Q: The target is a bacterial MoaF-like domain-containing protein.

Target sequence: MFKYNGKAIVVDYENGYLFQIDYLSDSELKFTSLKERTDGGPMTETETYFYKELADDIFFVNWVEEAGVVVSQILDFNKMEVDTFMTWDQEAARGGRGHLVNHGVIRFPE

Starting nanobody: QVQLQESGGGSVQPGGSLTLSCAASGYTDNIFYMGWFRQAPGKENEGVAAISNFLGSTTYADSVKGRFTISRDNAKDTVYLRMNSLKPEDTAIYYCASTTKLTGLSDDYDYWGQGTQVTVSS

Predicted starting complex, target first:
């Protein structure tokens, strides 16, 4: 069972993304952008996620979004930090995939 | 490690059209936004149009909406600015820029081209 099932976090990324993530079950999460998105992505979407506990309170979390965006996160609840690799279809890029490497901080919502 | 090369600038009469091109080269796999900015003599740098490489969303300055169109060639890491109904106040050096930031028309882009002159005069 995912330790944070039934809970939510806020991830505040260096690139300007700000998301709340609600863990609805062991296999479903919902992200919600807490600010306007200028990138064309959805304000909210429910995802099937796959996780592994790598060490005490450190999780590797992965999902594929409806538009084909793949998100892989390392969530470190000891440091309250997140590291994310995101990739999407981009024909001209290597392998036809654009990517974004992003770092952020985790907090619990009020 | 992104290089940006603008082309297509020139002189036109009011009401004319120009299309600017910006070709990106080098390490382009992580370009998140590309945008066009302009600086007229004695004016601050102004964001004109931006396009996300992520899902293709576009943003325009109010002063150019309905006249300018930004587009992207998905096969070539190239963006275009099609400028119609040009006015003397559109006279400026136009810069292409790219960034990994979630932004729109703010000038905090990471990489900048050298600029191309657009002159609109009768």
């Amino acid at each position: 069972m995912f330790k944070y099932n039934g809970k939510a976090i806020v991830v505040d990324y260096e690139n300007g993304y700000l998301f709340q993530i609600d863990y609805l079950s062991d296999s479903e999460l919902k992200f919600t952008s807490l600010k306007e998105r200028t990138d064309g992505g959805p304000m909210t979407e429910t995802e099937t996620y796959f996780y592994k506990e790598l060490a005490d309170d450190i999780f590797f979390v992965n999902w594929v979004e409806e538009a084909g965006v793949v998100v892989s996160q390392i969530l470190d609840f000891n440091k309250m930090e997140v590291d994310t690799f995101m990739t999407w279809d981009q024909e001209a890029a290597r392998g036809g995939r654009g990517h974004l490497v992003n770092h952020g901080v985790i907090r619990f919502p009020e | 490690q992104v290089q940006l090369q603008e082309s297509g600038g020139g002189s036109v009469q009011p009401g004319g059209s120009l299309t600017l091109s910006c070709a990106a080269s080098g390490y382009t796999d992580n370009i998140f936004y590309m945008g066009w900015f302009r600086q007229a003599p004695g004016k601050e740098n102004e964001g004109v149009a931006a396009i996300s490489n992520f899902l293709g969303s576009t943003t325009y300055a109010d002063s150019v909406k309905g006249r300018f169109t930004i587009s992207r060639d998905n096969a070539k890491d190239t963006v275009y600015l099609r400028m119609n109904s040009l006015k003397p106040e559109d006279t400026a050096i136009y810069y292409c820029a790219s960034t990994t930031k979630l932004t729109g028309l703010s000038d905090d882009y990471d990489y900048w081209g050298q600029g191309t002159q657009v002159t609109v005069s009768s």

All structures and effects on binding discussed here are computed predictions, not measurements.

With each chain numbered sequentially, what do the nanobody substitutions D29Y, N30L and L55D do together?

A: Predicted affinity falls sharply, and the mutant has no reliable pose. In the starting binder, D29 hydrogen-bonds to target R94 and H99, N30 rests against H99, and L55 against G40. The damage cannot be assigned to any one substitution.

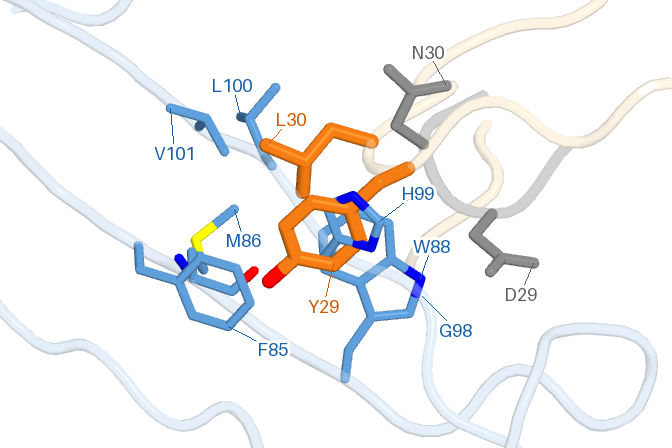
D29Y and N30L on the earlier pose near target W88, H99 and L100, with old side chains gray, new ones orange and target residues blue. Only one of the repeated predictions is pictured each time, with dashes for its possible hydrogen bonds; only those that persist from model to model count as bonds in the text.

Q: What about S57K, in CDR2?

A: It is predicted to bind more tightly and becomes the baseline. Serine hydrogen-bonded to the backbone of target T38 and touched D39; lysine gives up that bond and lies along D39 and G40. A positive charge plausibly suits this acidic loop.

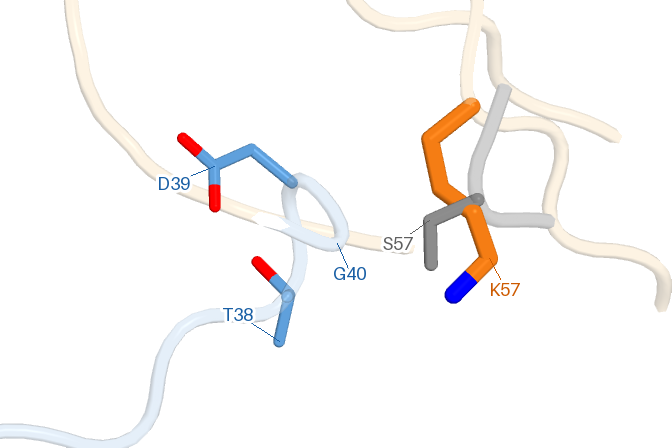
S57K beside target T38, D39 and G40.

Q: With K57 in place, how do F32H, S52R and K101T fare?

A: They are expected to reduce affinity greatly, leaving no dependable pose. Binder F32 lay against target N15, Y17 and D39, S52 against D39, and K101 against N15. Arginine may be too large at 52, but it is not tested alone.

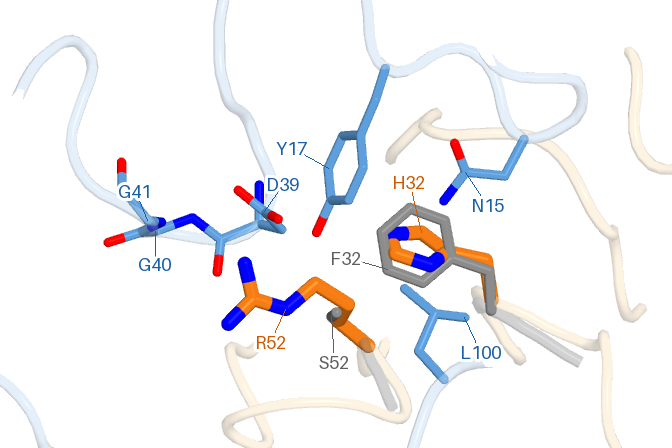
F32H and S52R on the earlier pose, near target N15, Y17 and D39.

Q: And N30L, K57Y and T103Y?

A: Binding is predicted to be far weaker, with no trustworthy placement. Binder N30 only grazed target V101, whereas K57 covered D39 and G40, and the backbone of T103 bonded to T38. Both tyrosines put bulky rings beside the same target loop.

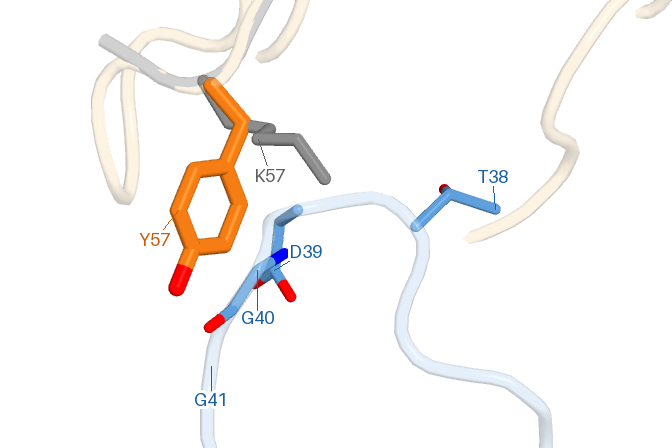
K57Y on the earlier pose, beside target T38 to G41.

Q: What does F32L do alone, in CDR1?

A: Predicted affinity is about unchanged, so the baseline stays. Leucine keeps the contact with target Y17 but loses N15 and D39, while binder N30 gains a hydrogen bond to the backbone of target V101. An aromatic ring seems dispensable here.

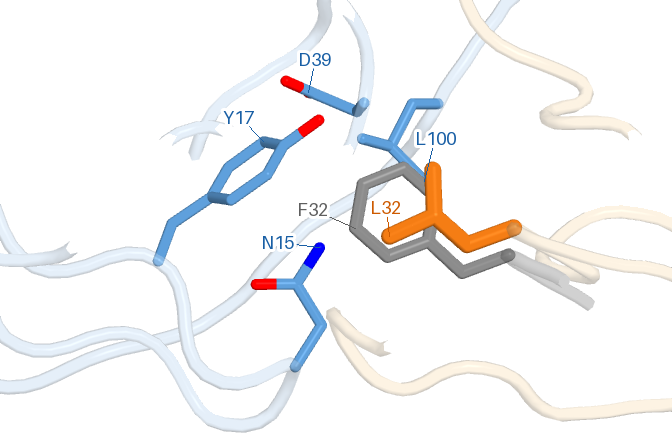
F32L near target N15, Y17, D39 and L100.

Q: How about S52E, K57N and T103I?

A: Predicted affinity drops steeply, and the pose becomes uncertain. Binder S52 and K57 both touched target D39, and T103 bonded to T38. Adding a negative charge and removing a positive one near an aspartate could be unfavorable, though neither is isolated.

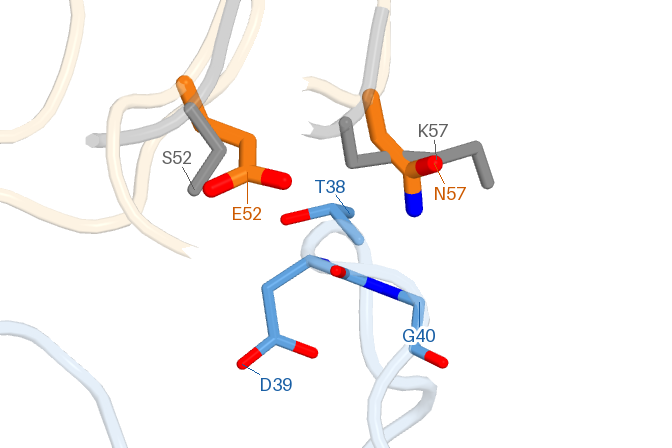
K57N and S52E near target T38, D39 and G40.

Q: What happens with K57R, L102I and T103S?

A: This mutant is predicted to bind much more weakly, with no convincing pose. Binder L102, in CDR3, made a backbone hydrogen bond with target N15 and nestled against G16, Y17 and D39, while K57 and T103 held the T38 to G40 stretch. Even conservative substitutions can be costly together.

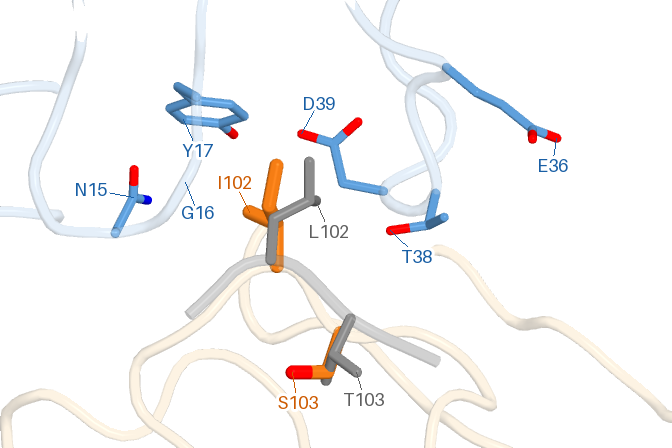
L102I and T103S on the earlier pose, near target N15, Y17, T38 and D39.

Q: And F32L with Y33A and F54P?

A: Expected affinity stays about level, and the baseline is kept. Alanine loses the hydrogen bonds from binder Y33 to target T38 and D39, and L32 retains only Y17. Proline still meets target D39, V69, M86 and W88, as F54 did. New hydrogen bonds from binder N30 and S52 may compensate.

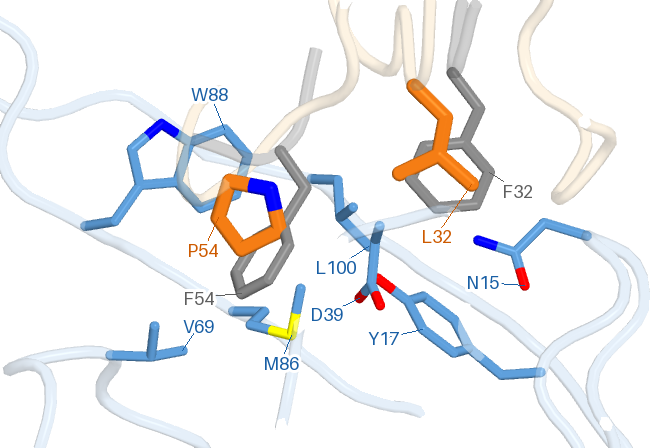
F54P and F32L among target Y17, D39, V69, M86 and W88.

Q: What does K57Y do by itself?

A: It is expected to reduce affinity severely, and no reliable pose remains. Lysine's fit along target D39 and G40 apparently cannot be matched by a rigid, neutral ring. This substitution could alone account for the earlier triple mutant containing it.

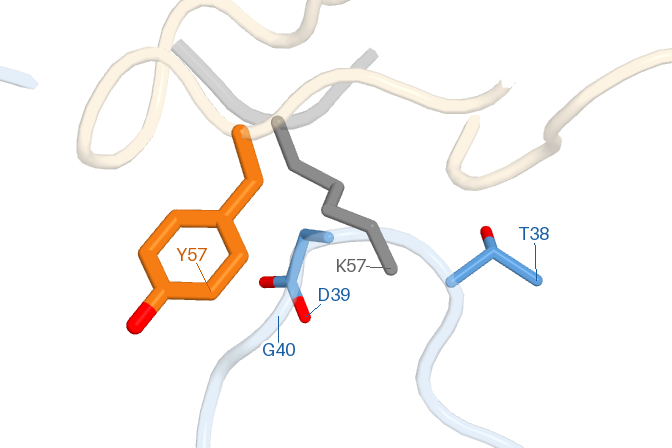
K57Y on the earlier pose, beside target T38, D39 and G40.

Q: How do F32Y, F54N and T103V fare?

A: Predicted affinity falls a long way, with the placement unresolved. Binder F32 touched target Y17, and T103 bonded to T38. Polar asparagine may poorly replace F54 against the hydrophobic V69, M86 and W88 of the target, but the other substitutions could also contribute.

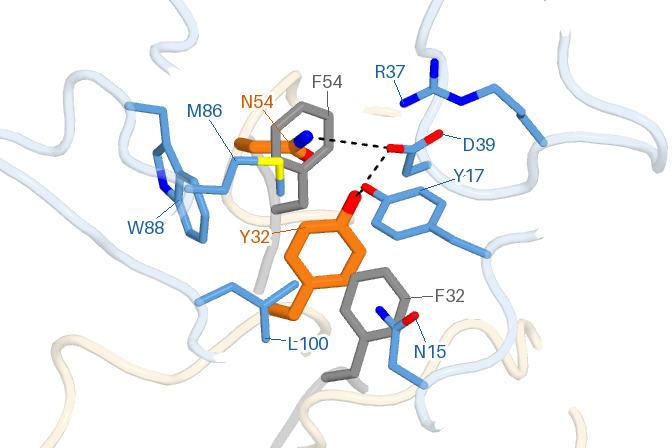
F32Y and F54N on the earlier pose, near target Y17, D39, M86 and W88.

Q: What about L55R, in CDR2?

A: Predicted affinity rises, and R55 joins K57 in the baseline. Leucine had come to rest on target W88, and arginine does the same, so the contacts do not explain the gain. An attraction between the cation and the tryptophan ring is one possibility.

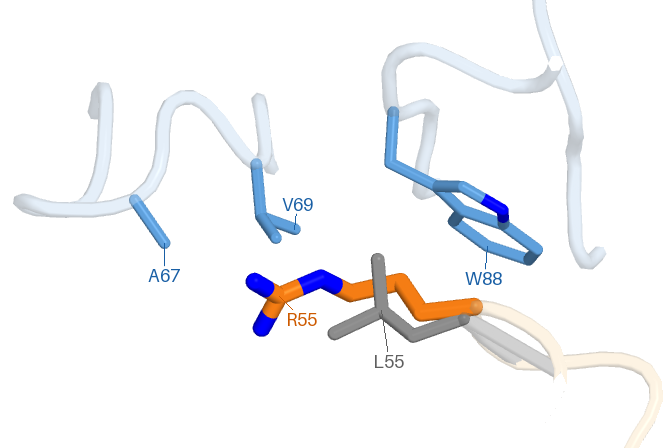
L55R near target A67, V69 and W88.

Q: And T103L?

A: It is predicted to bind more weakly. The backbone hydrogen bond to target T38 disappears, and leucine only brushes that residue. Binder K101 and L102 also lose contact with target N15 and G16, respectively, suggesting that threonine helps position CDR3.

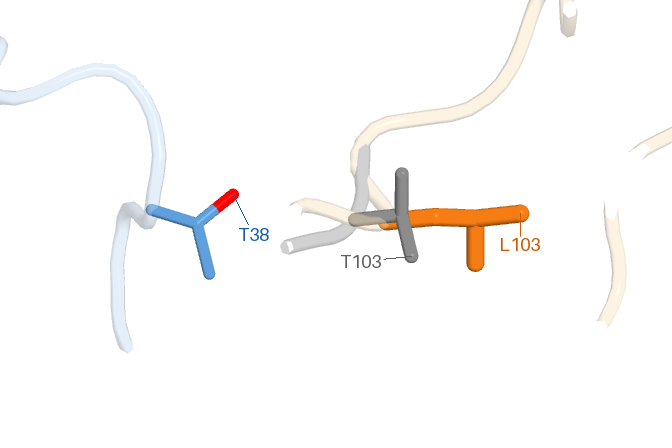
T103L beside target T38.

Q: What follows from F54I?

A: Predicted affinity falls heavily. Isoleucine touches the same target residues, D39, V69, M86 and W88, so its own contacts do not explain the drop, although binder R55 loses W88. Since proline was tolerated in combination, shape may matter more than aromaticity.

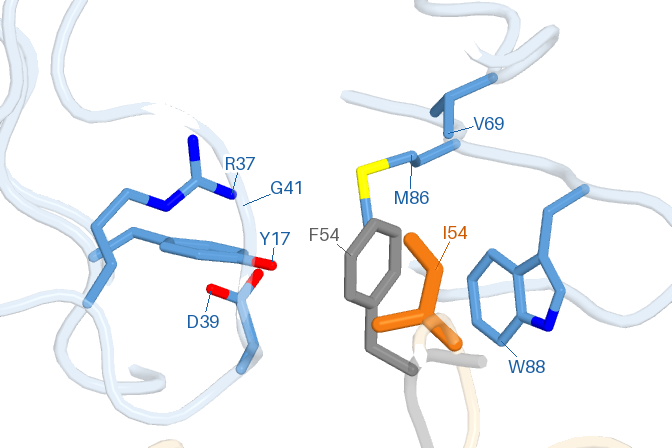
F54I among target D39, V69, M86 and W88.

Q: What if S52G, F54I and T103L are combined?

A: Much weaker binding is predicted, and the pose shifts. Binder G52 loses target D39, L103 loses T38, and I54 keeps only W88. F54I and T103L were each unfavorable alone, so this says little about glycine.

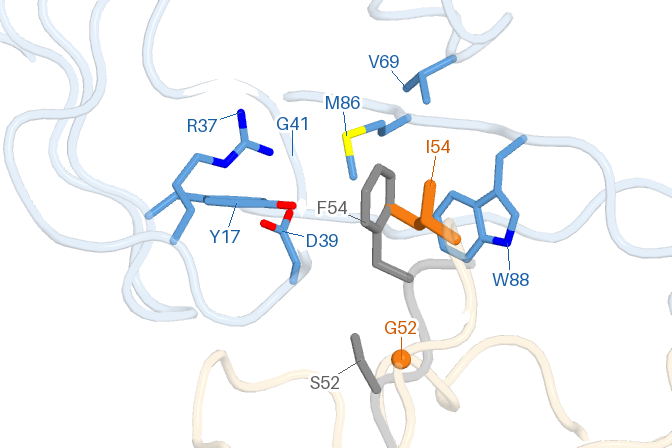
F54I and S52G near target D39, V69, M86 and W88.

Q: How about Y33I, N53I and L102F?

A: Predicted affinity hardly moves, and the baseline stands. Binder I33 loses the tyrosine's bonds to target T38 and D39, while I53 settles against Q90, which asparagine only skimmed. F102 keeps the leucine's contacts and extends to target K35, R37 and T38. Gains and losses may cancel.

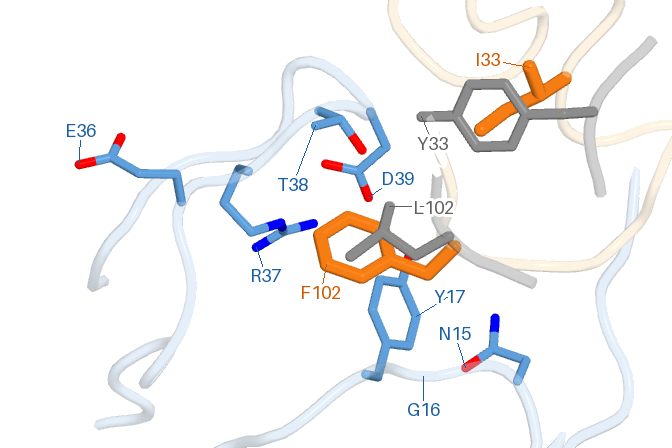
L102F and Y33I near target N15, Y17, R37, T38 and D39.

Q: And F32L, Y33I and S52G?

A: Together they are expected to enhance affinity, and all enter the baseline. Binder L32 touches target Y17 and D39 but drops N15, I33 lies against T38 and D39 without the tyrosine's hydrogen bonds, and G52 has only faint contact there. Binder Y27 and T28 gain bonds to target H99 and Q90, respectively. Smaller side chains may let the loop around D39 sit closer, but no single substitution earns the credit.

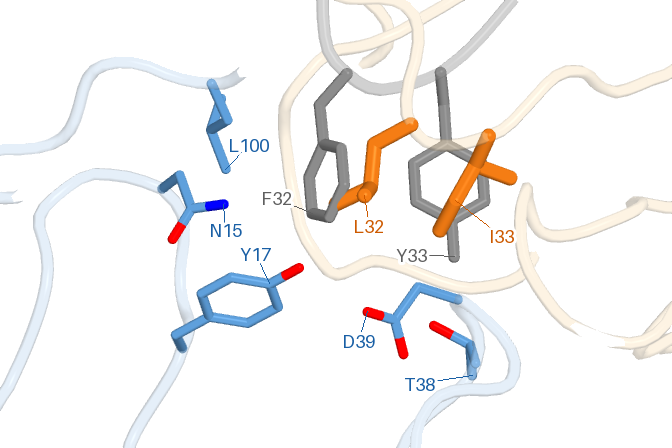
F32L and Y33I near target Y17, T38 and D39.

Q: What does D29R do?

A: Expected affinity is essentially the same, so D29 stays. Arginine keeps contact with target A93 and trades a backbone bond with H99 for a bond to the A92 backbone. Binder Y27 switches from target H99 to R94. This site seems to tolerate either charge.

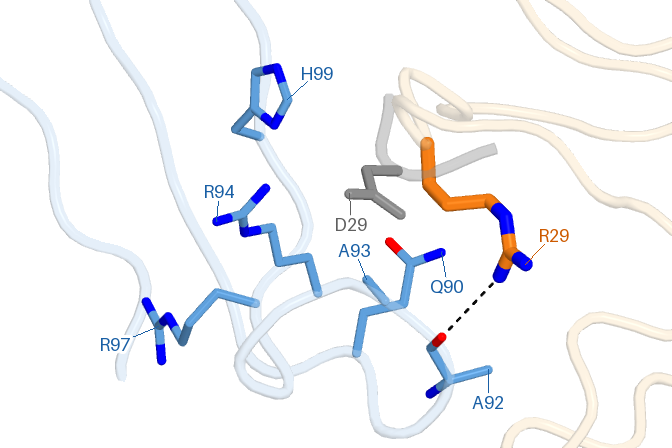
D29R near target A92, A93, R94 and H99.

Q: Which design is best overall?

A: The one carrying F32L, Y33I, S52G, L55R and S57K. It is predicted to bind far more tightly than the starting nanobody, with a confidently modelled interface.

Its sequence: QVQLQESGGGSVQPGGSLTLSCAASGYTDNILIMGWFRQAPGKENEGVAAIGNFRGKTTYADSVKGRFTISRDNAKDTVYLRMNSLKPEDTAIYYCASTTKLTGLSDDYDYWGQGTQVTVSS

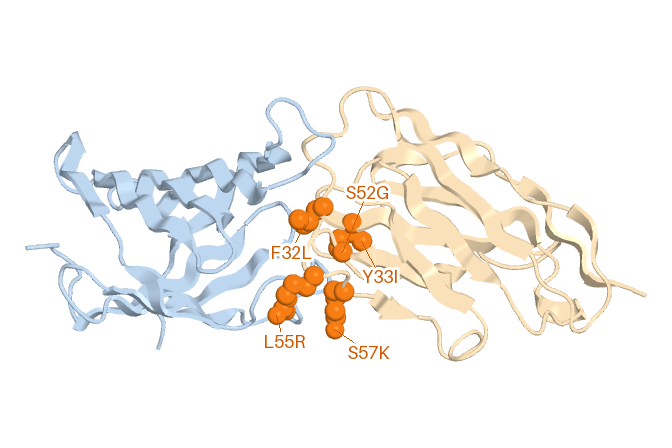
The final complex, with the target pale blue, the binder pale orange and side chains that differ from the start as orange spheres.

Q: What does this target want from a binder?

A: The predictions favor a close fit around the target loop from E36 to G41, centered on D39. Long, positive side chains suit binder positions 55 and 57: in the final model, R55 bonds to the backbone of target G40, and K57 forms a salt bridge with E36. Binder F54 supplies a hydrophobic ring against target M86 and W88, while L32, I33 and G52 are favored as a compact set.

In CDR3, the predictions favor a hydrophobic residue at 102 against target G16 and Y17, and threonine at 103, whose backbone bonds to T38. In CDR1, Y27 through N30 hold target Q90, A93 and H99.

Avoid tyrosine at 57, isoleucine at 54 and leucine at 103, each predicted to weaken binding alone. Large charged residues at 52 and aspartate at 55 are also suspect, though the evidence comes only from combinations.